An antibody Fv against bacterial ribosomal protein uL22, one mutation step at a time

Our target today is the large ribosomal subunit protein uL22 from Bacteria, a protein that binds ribosomal RNA.

The target sequence is: MEAICRARYLKISQKKMIRFINVVRGRRLDLVLEYLDTLPHKGAKYLAKALRSAYANLVNNKGSKAKMSEVFVKDIAVNQAFSLKRVMPRARGSADIIRRRFCSLYVVVSDELNSVKG

The site is mostly helical, running from Gln14 to Val24 and from Leu31 to Lys42, with a loop around Arg27 and Arg28. It offers two surfaces: a greasy one with Val23, Leu31, Val32 and Tyr35, and a positively charged one with Lys15, Lys16, Arg19 and Lys42. Glu34 is a lone acidic spot among them.

The binder is an antibody Fv, with its heavy chain marked H: and its light chain L:, each numbered sequentially from its first residue.

The starting sequence is: VH: EVQLVQSGAEVKKPGSSVKVSCKASGGSFRIHAHSWVRQAPGQGLEWMGGYLLILETINYAQKFQGRVTITADESTSTAYMELSSLRSEDTAVYYCAREDYGDPDDPDDVFRGLGYWGQGTLVTVSS VL: DIQMTQSPSSLSASVGDRVTITCRASQSINKALNWYQQKPGKAPKLLIYDADDLQSGVPSRFSGSGSGTDFTLTISSLQPEDFATYYCQQAYSTVLTFGQGTKLEIK

This is the structural model for those sequences.
């Protein structure tokens, strides 16, 4: 069985998210979550939340009996979403432009040992 | 303060093995990626292999696959690199190194490269 | 393993010069490229990570650029302490690789 989670409008750039993805893809879910929970990075927190949601879907909606130690991170994809230019008003009518970057995250967990991304 | 302290220099005969140790202090041993990198005299850096203990992962460069073995003792925060079937071209300085995962107070920071290095261990293989 | 090729192998330059060193990957590595400086008898020092981000304590005269397969390290105004060997290193794969190095010598 496998289950997914989609997370949209994450307040982090694709560049920053990709570094976590390449380390954890294909690994056991219990180890991955333990690892991500020790990291202070915003990307690690977003990824851990998405993976937990996918595991909850695997157990509650797909009916898997697998423990996290029997579940693997089958795939992770991240795409640059849109970016917003935020105007910060300054005195005397001038303004600064601040760029906010967002990404979307797609995770797949599986209770099967085979990795699809080879 | 992160410190990596390596075992002392060794002189070895061809065909033997060497085991270099690297004791880590001043940080979490289990959650950081560590690497072994060597440098022959007058030559460039060669990555030999690395490990991330919390994920139970070990990776080796293709060149060293089958000759290098990386192990770790979490209770002493010490990693070991063993290189077998030594040849004269294995004469080099062997470094351990650890990743820098950035400023823990900046949630927008990312993994950085190898920010912490041991002092190096000279291994001489006499012909 | 991903191959990393640096150019040039060596160069001579004077204090105050602008210096550019290039690095090419055998496949796309996105921005997962680091630069190191090494002086004789010393361990390497991380300068730049993720192609263009400066490590803490590295002077602003150092900059990096590139994405995909082609990357550059630039020193905008060379200082006496910058004469060293520079290495690129990909961090895209879990199997890391270094370039062969570029020796920067005083003219």
């Amino acid at each position: 069985m496998e289950a997914i989670c989609r997370a949209r409008y994450l307040k982090i750039s694709q560049k920053k998210m990709i570094r976590f993805i390449n380390v954890v893809r294909g690994r056991r879910l219990d180890l991955v979550l333990e690892y991500l929970d020790t990291l202070p990075h915003k990307g690690a927190k977003y990824l851990a939340k998405a993976l937990r949601s996918a595991y909850a879907n695997l157990v509650n909606n797909k009916g898997s009996k697998a423990k996290m130690s029997e579940v693997f991170v089958k795939d992770i994809a991240v795409n640059q979403a849109f970016s917003l230019k935020r105007v910060m008003p300054r005195a005397r009518g001038s303004a600064d432009i601040i760029r906010r970057r967002f990404c979307s995250l797609y995770v797949v967990v599986s209770d099967e040992l085979n990795s699809v991304k080879g | 303060e992160v410190q990596l302290v390596q075992s002392g220099a060794e002189v070895k005969k061809p065909g033997s093995s060497v085991k270099v140790s690297c004791k880590a202090s001043g940080g979490s041993f289990r959650i950081h990626a560590h690497s072994w990198v060597r440098q022959a005299p007058g030559q460039g850096l060669e990555w030999m292999g690395g490990y991330l203990l919390i994920l139970e992962t070990i990776n080796y460069a293709q060149k060293f696959q089958g000759r290098v073995t990386i192990t770790a003792d979490e209770s002493t925060s010490t990693a070991y690199m063993e290189l077998s079937s030594l040849r004269s071209e294995d004469t080099a300085v062997y470094y351990c190194a650890r990743e820098d995962y950035g400023d823990p107070d900046d949630p927008d920071d990312v993994f950085r490269g190898l920010g912490y290095w041991g002092q190096g261990t000279l291994v001489t293989v006499s012909s | 393993d991903i191959q990393m090729t640096q150019s040039p192998s060596s160069l001579s330059a004077s204090v105050g010069d602008r210096v550019t060193i290039t690095c090419r990957a055998s496949q796309s590595i996105n921005k997962a490229l680091n630069w190191y400086q090494q002086k004789p008898g010393k361990a390497p020092k991380l300068l730049i990570y993720d192609a263009d981000d400066l490590q803490s304590g590295v002077p602003s005269r150092f900059s990096g650029s590139g994405s995909g397969t082609d990357f550059t390290l630039t020193i905008s105004s060379l200082q006496p302490e910058d004469f060293a060997t520079y290495y690129c290193q990909q961090a895209y794969s879990t199997v890391l690789t270094f370039g062969q190095g570029t020796k920067l010598e005083i003219k």

In the starting model, H:Leu55 sits in the greasy patch, H:Phe111 covers target Arg19, Phe20 and Leu39, and L:Asp50 pairs with Arg19. Every structure and every outcome you will hear about is calculated; none has been measured at the bench. Each step is compared with the parent sequence, meaning the best design so far.

1. Step 1 makes H:Y101F/V110I in the third heavy loop. H:Tyr101 lies against target Leu39, Pro40 and His41, and its backbone hydrogen-bonds to His41; H:Val110 rests on Lys16. Predicted binding is about unchanged, so the parent sequence stays. Phe101 keeps only Leu39, while Ile110 turns to Phe20 and His41. Perhaps the new greasy contacts offset the lost ones.

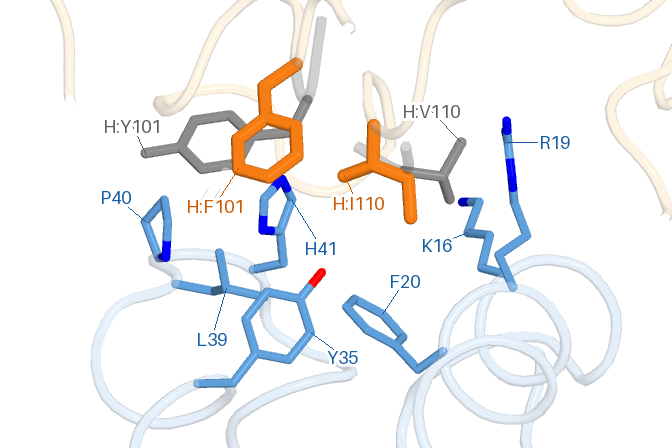
H:Y101F/V110I, old side chains gray and new ones orange, with target residues including Lys16, Phe20, Leu39 and His41 in blue. Throughout, dashed lines are the polar contacts of just the one model drawn; the description keeps to bonds found in a majority of the models.

2. Step 2 combines H:I31F with H:P107S. H:Ile31 packs against target Thr38, and H:Pro107 shares a backbone-to-backbone hydrogen bond with Lys42. The double mutant is predicted to bind far more weakly, and the parent sequence stays. Neither new residue is placed with confidence, so the contacts cannot tell us which mutation does the harm, or why.

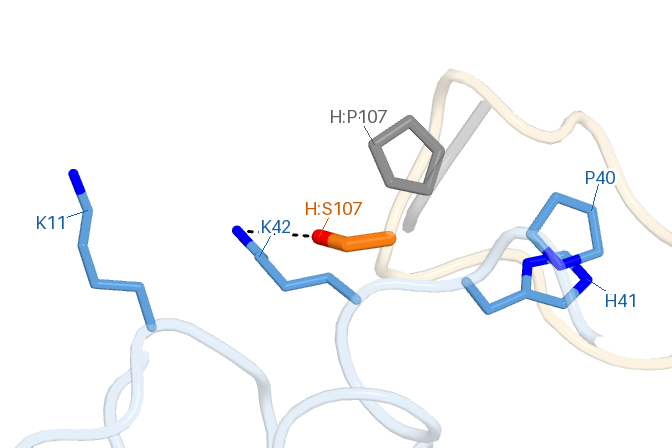
H:P107S near target Pro40, His41 and Lys42.

3. Step 3 is a triple, H:L55Y/T57V/D108R. H:Leu55 packs among target Val23, Leu31, Val32 and Tyr35; H:Thr57 touches Arg27; H:Asp108 forms a salt bridge with Lys42, and its backbone hydrogen-bonds to Lys16. The predicted loss is large, and the parent sequence is kept. The model offers no reliable placement for the new side chains. One likely contributor is charge: an arginine at 108 would face lysines that the aspartate had attracted.

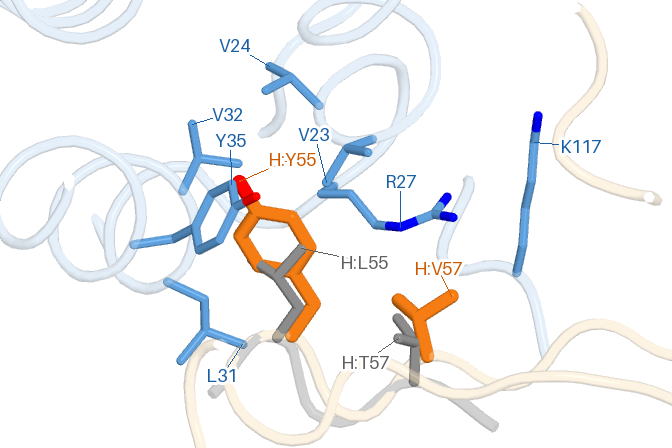
H:L55Y/T57V with target Val23, Arg27, Leu31, Val32 and Tyr35.

4. Step 4 pairs H:F111D with L:D53W. H:Phe111 packs on target Arg19, Phe20 and Leu39 and makes a backbone hydrogen bond to Arg19, whereas L:Asp53 is only loosely near Lys15. Again the mutant is predicted to bind much more weakly, and the parent sequence stays. The new poses are uncertain. Putting a charged aspartate where an aromatic ring met Phe20 and Leu39 is a plausible cause, though the light-chain mutation may share the blame.

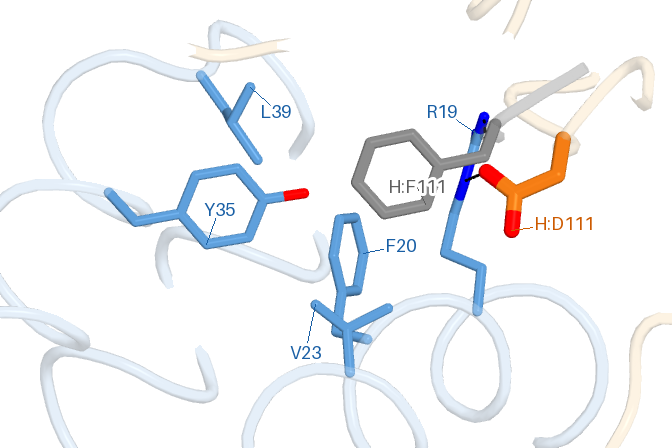
H:F111D with target Arg19, Phe20, Val23, Tyr35 and Leu39.

5. Step 5 brings H:I54R/T57R together with L:Y92W. H:Ile54 packs on target Glu34 and Tyr35, H:Thr57 on Arg27, and L:Tyr92 sits at the edge of Asn22. This triple is predicted to bind more tightly and becomes the parent sequence. Arg54 covers the same two residues. The Arg57 side chain hydrogen-bonds to the backbone of Val23, despite lying close to the like-charged Arg27. L:Trp92 packs on Ile18, and its backbone hydrogen-bonds to Asn22. Meanwhile H:Arg30 loses its salt bridge with Glu34. The added contacts may explain the gain, but we cannot yet divide the credit.

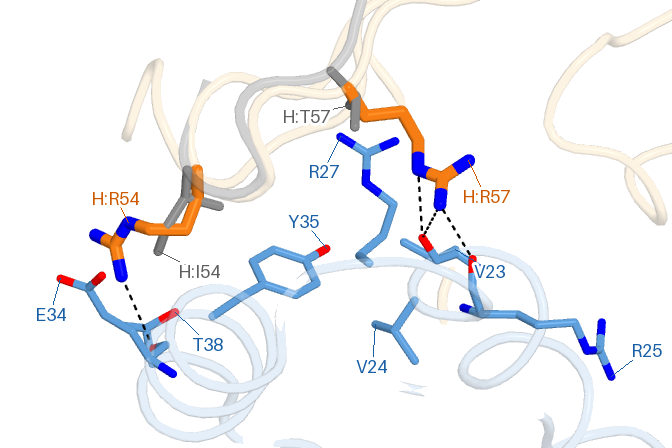
H:I54R/T57R with target Val23, Arg27, Glu34 and Tyr35.

6. Step 6 is a single mutation, H:R54I, at a residue that packs on target Glu34 and Tyr35. It is predicted to bind more tightly still, and it is carried forward, so the parent sequence now has isoleucine at 54 again alongside H:Arg57 and L:Trp92. Ile54 touches the same pair, and H:Arg30 recovers its salt bridge with Glu34. Possibly two arginines had been competing for one acidic residue.

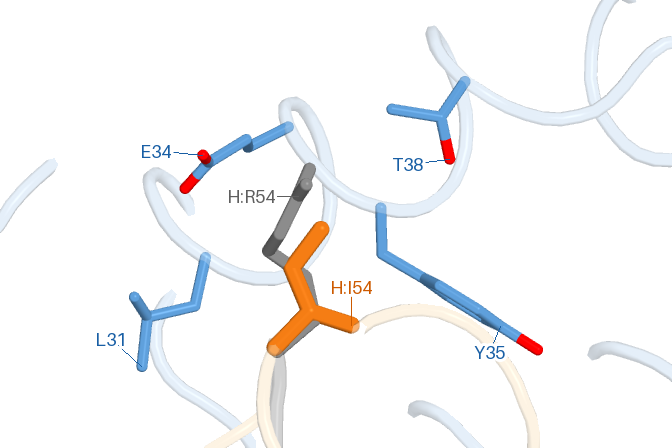
H:R54I with target Leu31, Glu34, Tyr35 and Thr38.

7. Step 7 tries H:V110S/F111D/R112E. H:Val110 packs on target Lys16, H:Phe111 spans Arg19, Phe20, Leu39 and His41, and H:Arg112 has only a marginal contact with Arg19. A large predicted loss follows, and the parent sequence stays. None of the three new residues settles into a dependable position. Loss of the aromatic surface at 111 is a reasonable suspect, but the step does not isolate it.

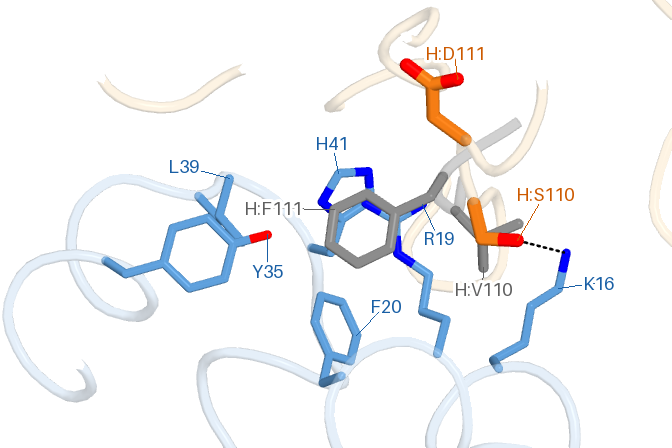
H:V110S/F111D with target Lys16, Arg19, Phe20, Leu39 and His41.

8. Step 8 joins H:L52Y to L:D52G. H:Leu52 packs on target Tyr35, and L:Asp52 forms a salt bridge with Lys15. The pair is predicted to bind far more weakly, so the parent sequence is unchanged. H:Tyr52 actually reaches Val23 as well as Tyr35, but L:Gly52 holds nothing steadily, and H:Tyr101 loses a hydrogen bond to Tyr35. The missing negative charge opposite Lys15 probably contributes, though it hardly accounts for so large a drop.

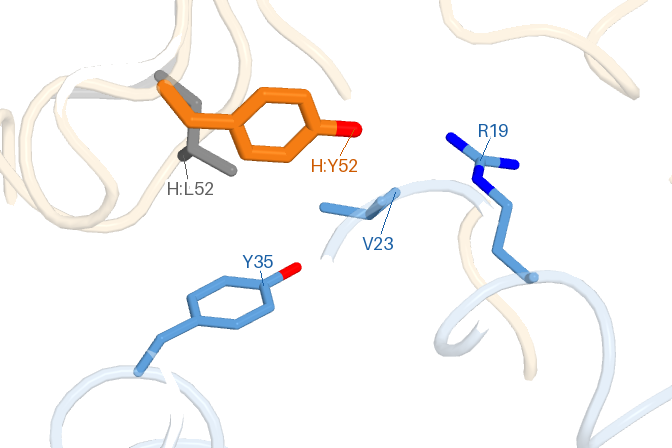
H:L52Y with target Arg19, Val23 and Tyr35.

9. Step 9 makes H:L55A/D109P/V110F. H:Leu55 packs on target Leu31, Val32 and Tyr35, H:Asp109 is just within reach of His41, and H:Val110 rests on Lys16. Predicted binding falls sharply, and the parent sequence stays. The model is unsure where all three new residues go. Alanine offers much less greasy surface than leucine, which may be part of the trouble.

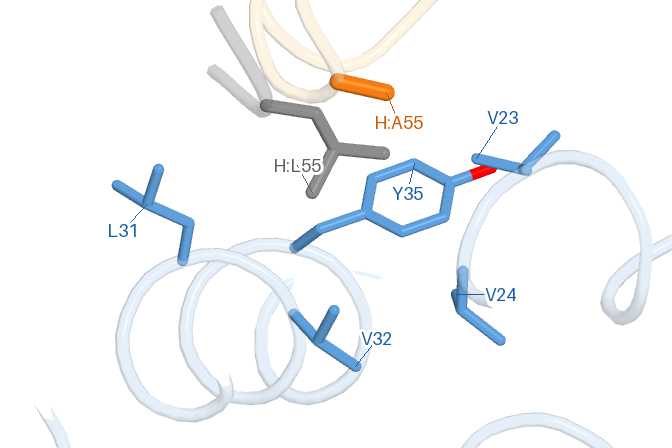
H:L55A with target Val23, Val24, Leu31, Val32 and Tyr35.

10. Step 10 combines H:P107S with L:D53N/T94I. H:Pro107 has its backbone hydrogen bond with target Lys42, L:Asp53 a salt bridge with Lys15, and L:Thr94 slight contact with Asn22 and Val23. The mutant is predicted to bind more weakly, and the parent sequence stays. Ser107 is left with a faint contact to Lys42, L:Asn53 has no lasting partner, and L:Ile94 adds little. Asparagine carries no charge to offer Lys15, a likely part of the loss.

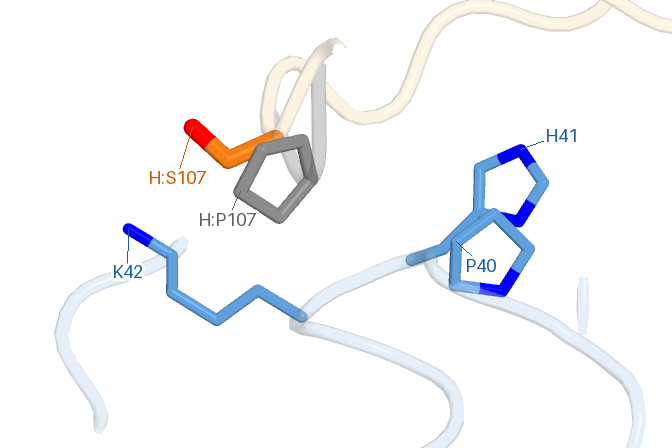
H:P107S with target Pro40, His41 and Lys42.

11. Step 11 is H:Y101I alone. H:Tyr101 now hydrogen-bonds to target Tyr35, packs on Leu39 and His41, and keeps its backbone hydrogen bond to His41. The prediction barely moves, and the parent sequence stays. Ile101 retains the backbone bond and the His41 packing but gives up Tyr35 and Leu39. Those two contacts seem to be worth little in the model.

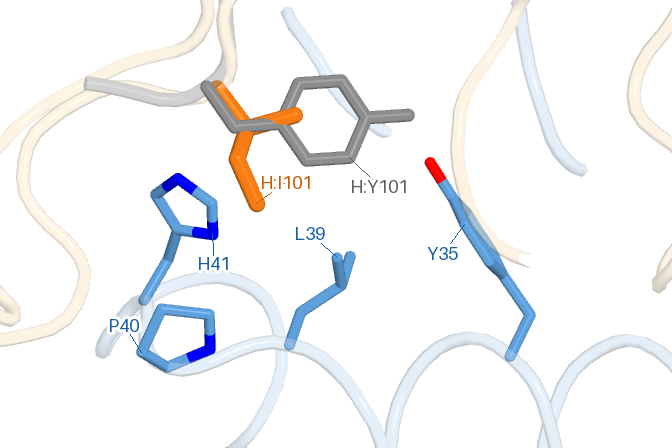
H:Y101I with target Tyr35, Leu39, Pro40 and His41.

12. Step 12 makes H:A33I/V110G. H:Ala33 has no steady contact with the target, and H:Val110 packs on Lys16. The double mutant is predicted to bind more tightly and becomes the parent sequence. Ile33 now packs on Val23, H:Ile31 adds Tyr35, and H:Leu55 adds Val24, while Gly110 merely grazes His41. The extra greasy contact at 33 is the likelier source of the gain, although the two mutations were never separated.

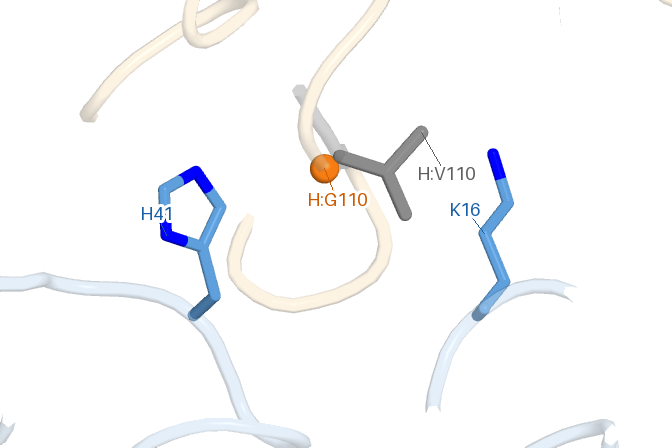
H:V110G with target Lys16 and His41.

13. Step 13 takes H:I31S/L52H/F111P. H:Ile31 packs on target Tyr35 and Thr38, H:Leu52 on Tyr35, and H:Phe111 on Arg19, Phe20, Val23, Leu39 and His41, with its backbone hydrogen bond to Arg19. The triple is predicted to bind more weakly, and the parent sequence stays. Ser31 has only faint contacts, His52 still meets Tyr35, and Pro111 keeps just Arg19 and Phe20. Reduced greasy contact at 31 and 111 fits the loss.

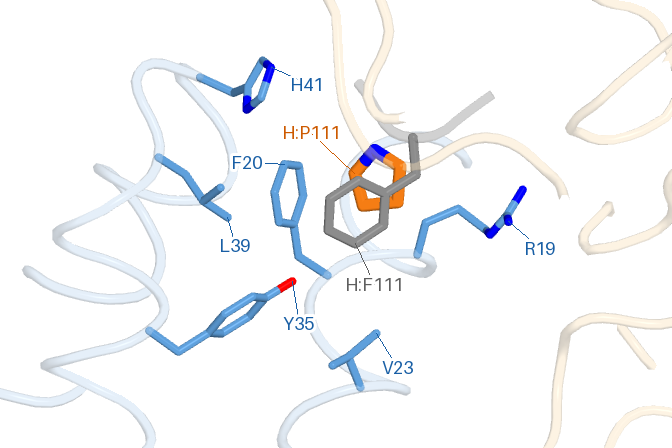
H:F111P with target Arg19, Phe20, Val23, Leu39 and His41.

14. Step 14 is H:R57T by itself. H:Arg57 hydrogen-bonds to the backbone of target Val23 and packs on Arg27. Predicted binding is about level, and the parent sequence stays. Thr57 keeps Arg27 but not the hydrogen bond. Being near Arg27 may cost the arginine some of what that bond brings.

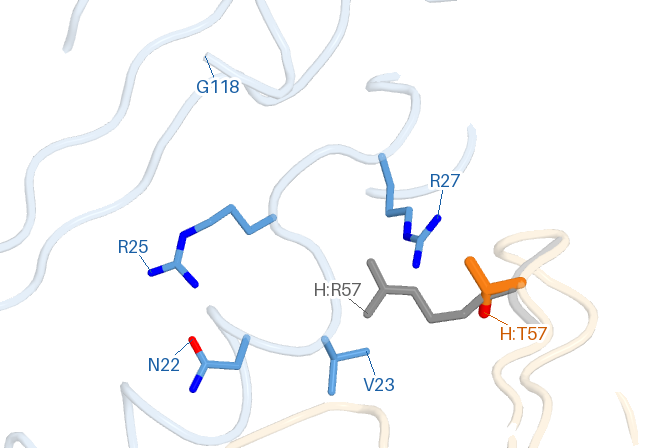
H:R57T with target Asn22, Val23, Arg25 and Arg27.

The overall best is therefore the sequence from step 12, which differs from the start by H:A33I/T57R/V110G and L:Y92W and is predicted to bind far more tightly than it.

The final sequence is: VH: EVQLVQSGAEVKKPGSSVKVSCKASGGSFRIHIHSWVRQAPGQGLEWMGGYLLILERINYAQKFQGRVTITADESTSTAYMELSSLRSEDTAVYYCAREDYGDPDDPDDGFRGLGYWGQGTLVTVSS VL: DIQMTQSPSSLSASVGDRVTITCRASQSINKALNWYQQKPGKAPKLLIYDADDLQSGVPSRFSGSGSGTDFTLTISSLQPEDFATYYCQQAWSTVLTFGQGTKLEIK

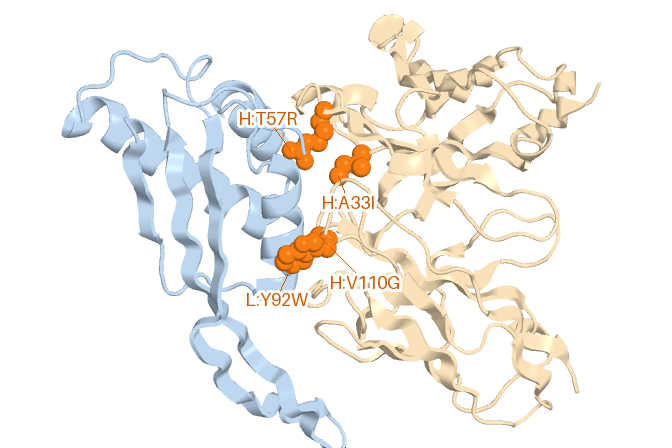
The whole final complex, target pale blue and binder pale orange, with the side chains that differ from the start as orange spheres.

So what does this target want from a binder, as far as the predictions go? Against Val23, Leu31, Val32 and Tyr35 they favor greasy side chains: leucine at H:52 and H:55, and isoleucine at H:31, H:33 and H:54. Only position 54 was tested alone, where isoleucine beat arginine; the others rest on combined mutations. Phenylalanine at H:111 looks like a central contact, since aspartate twice and proline once each came with a loss, always in company. Near Lys15, Lys16, Arg19 and Lys42, the predictions favor acidic residues, at L:50, L:52, L:53 and H:108, and caution against removing or reversing those charges. L:50 itself was never varied. H:Pro107 is best left alone, as serine there accompanied two losses. L:Trp92 adds contact with Ile18, but its own share of the gain is unknown. Elsewhere there is freedom: H:101 accepts isoleucine, and H:57 accepts threonine or arginine, with little predicted change. At H:110 even glycine is compatible with a gain, so a large side chain there does not appear necessary.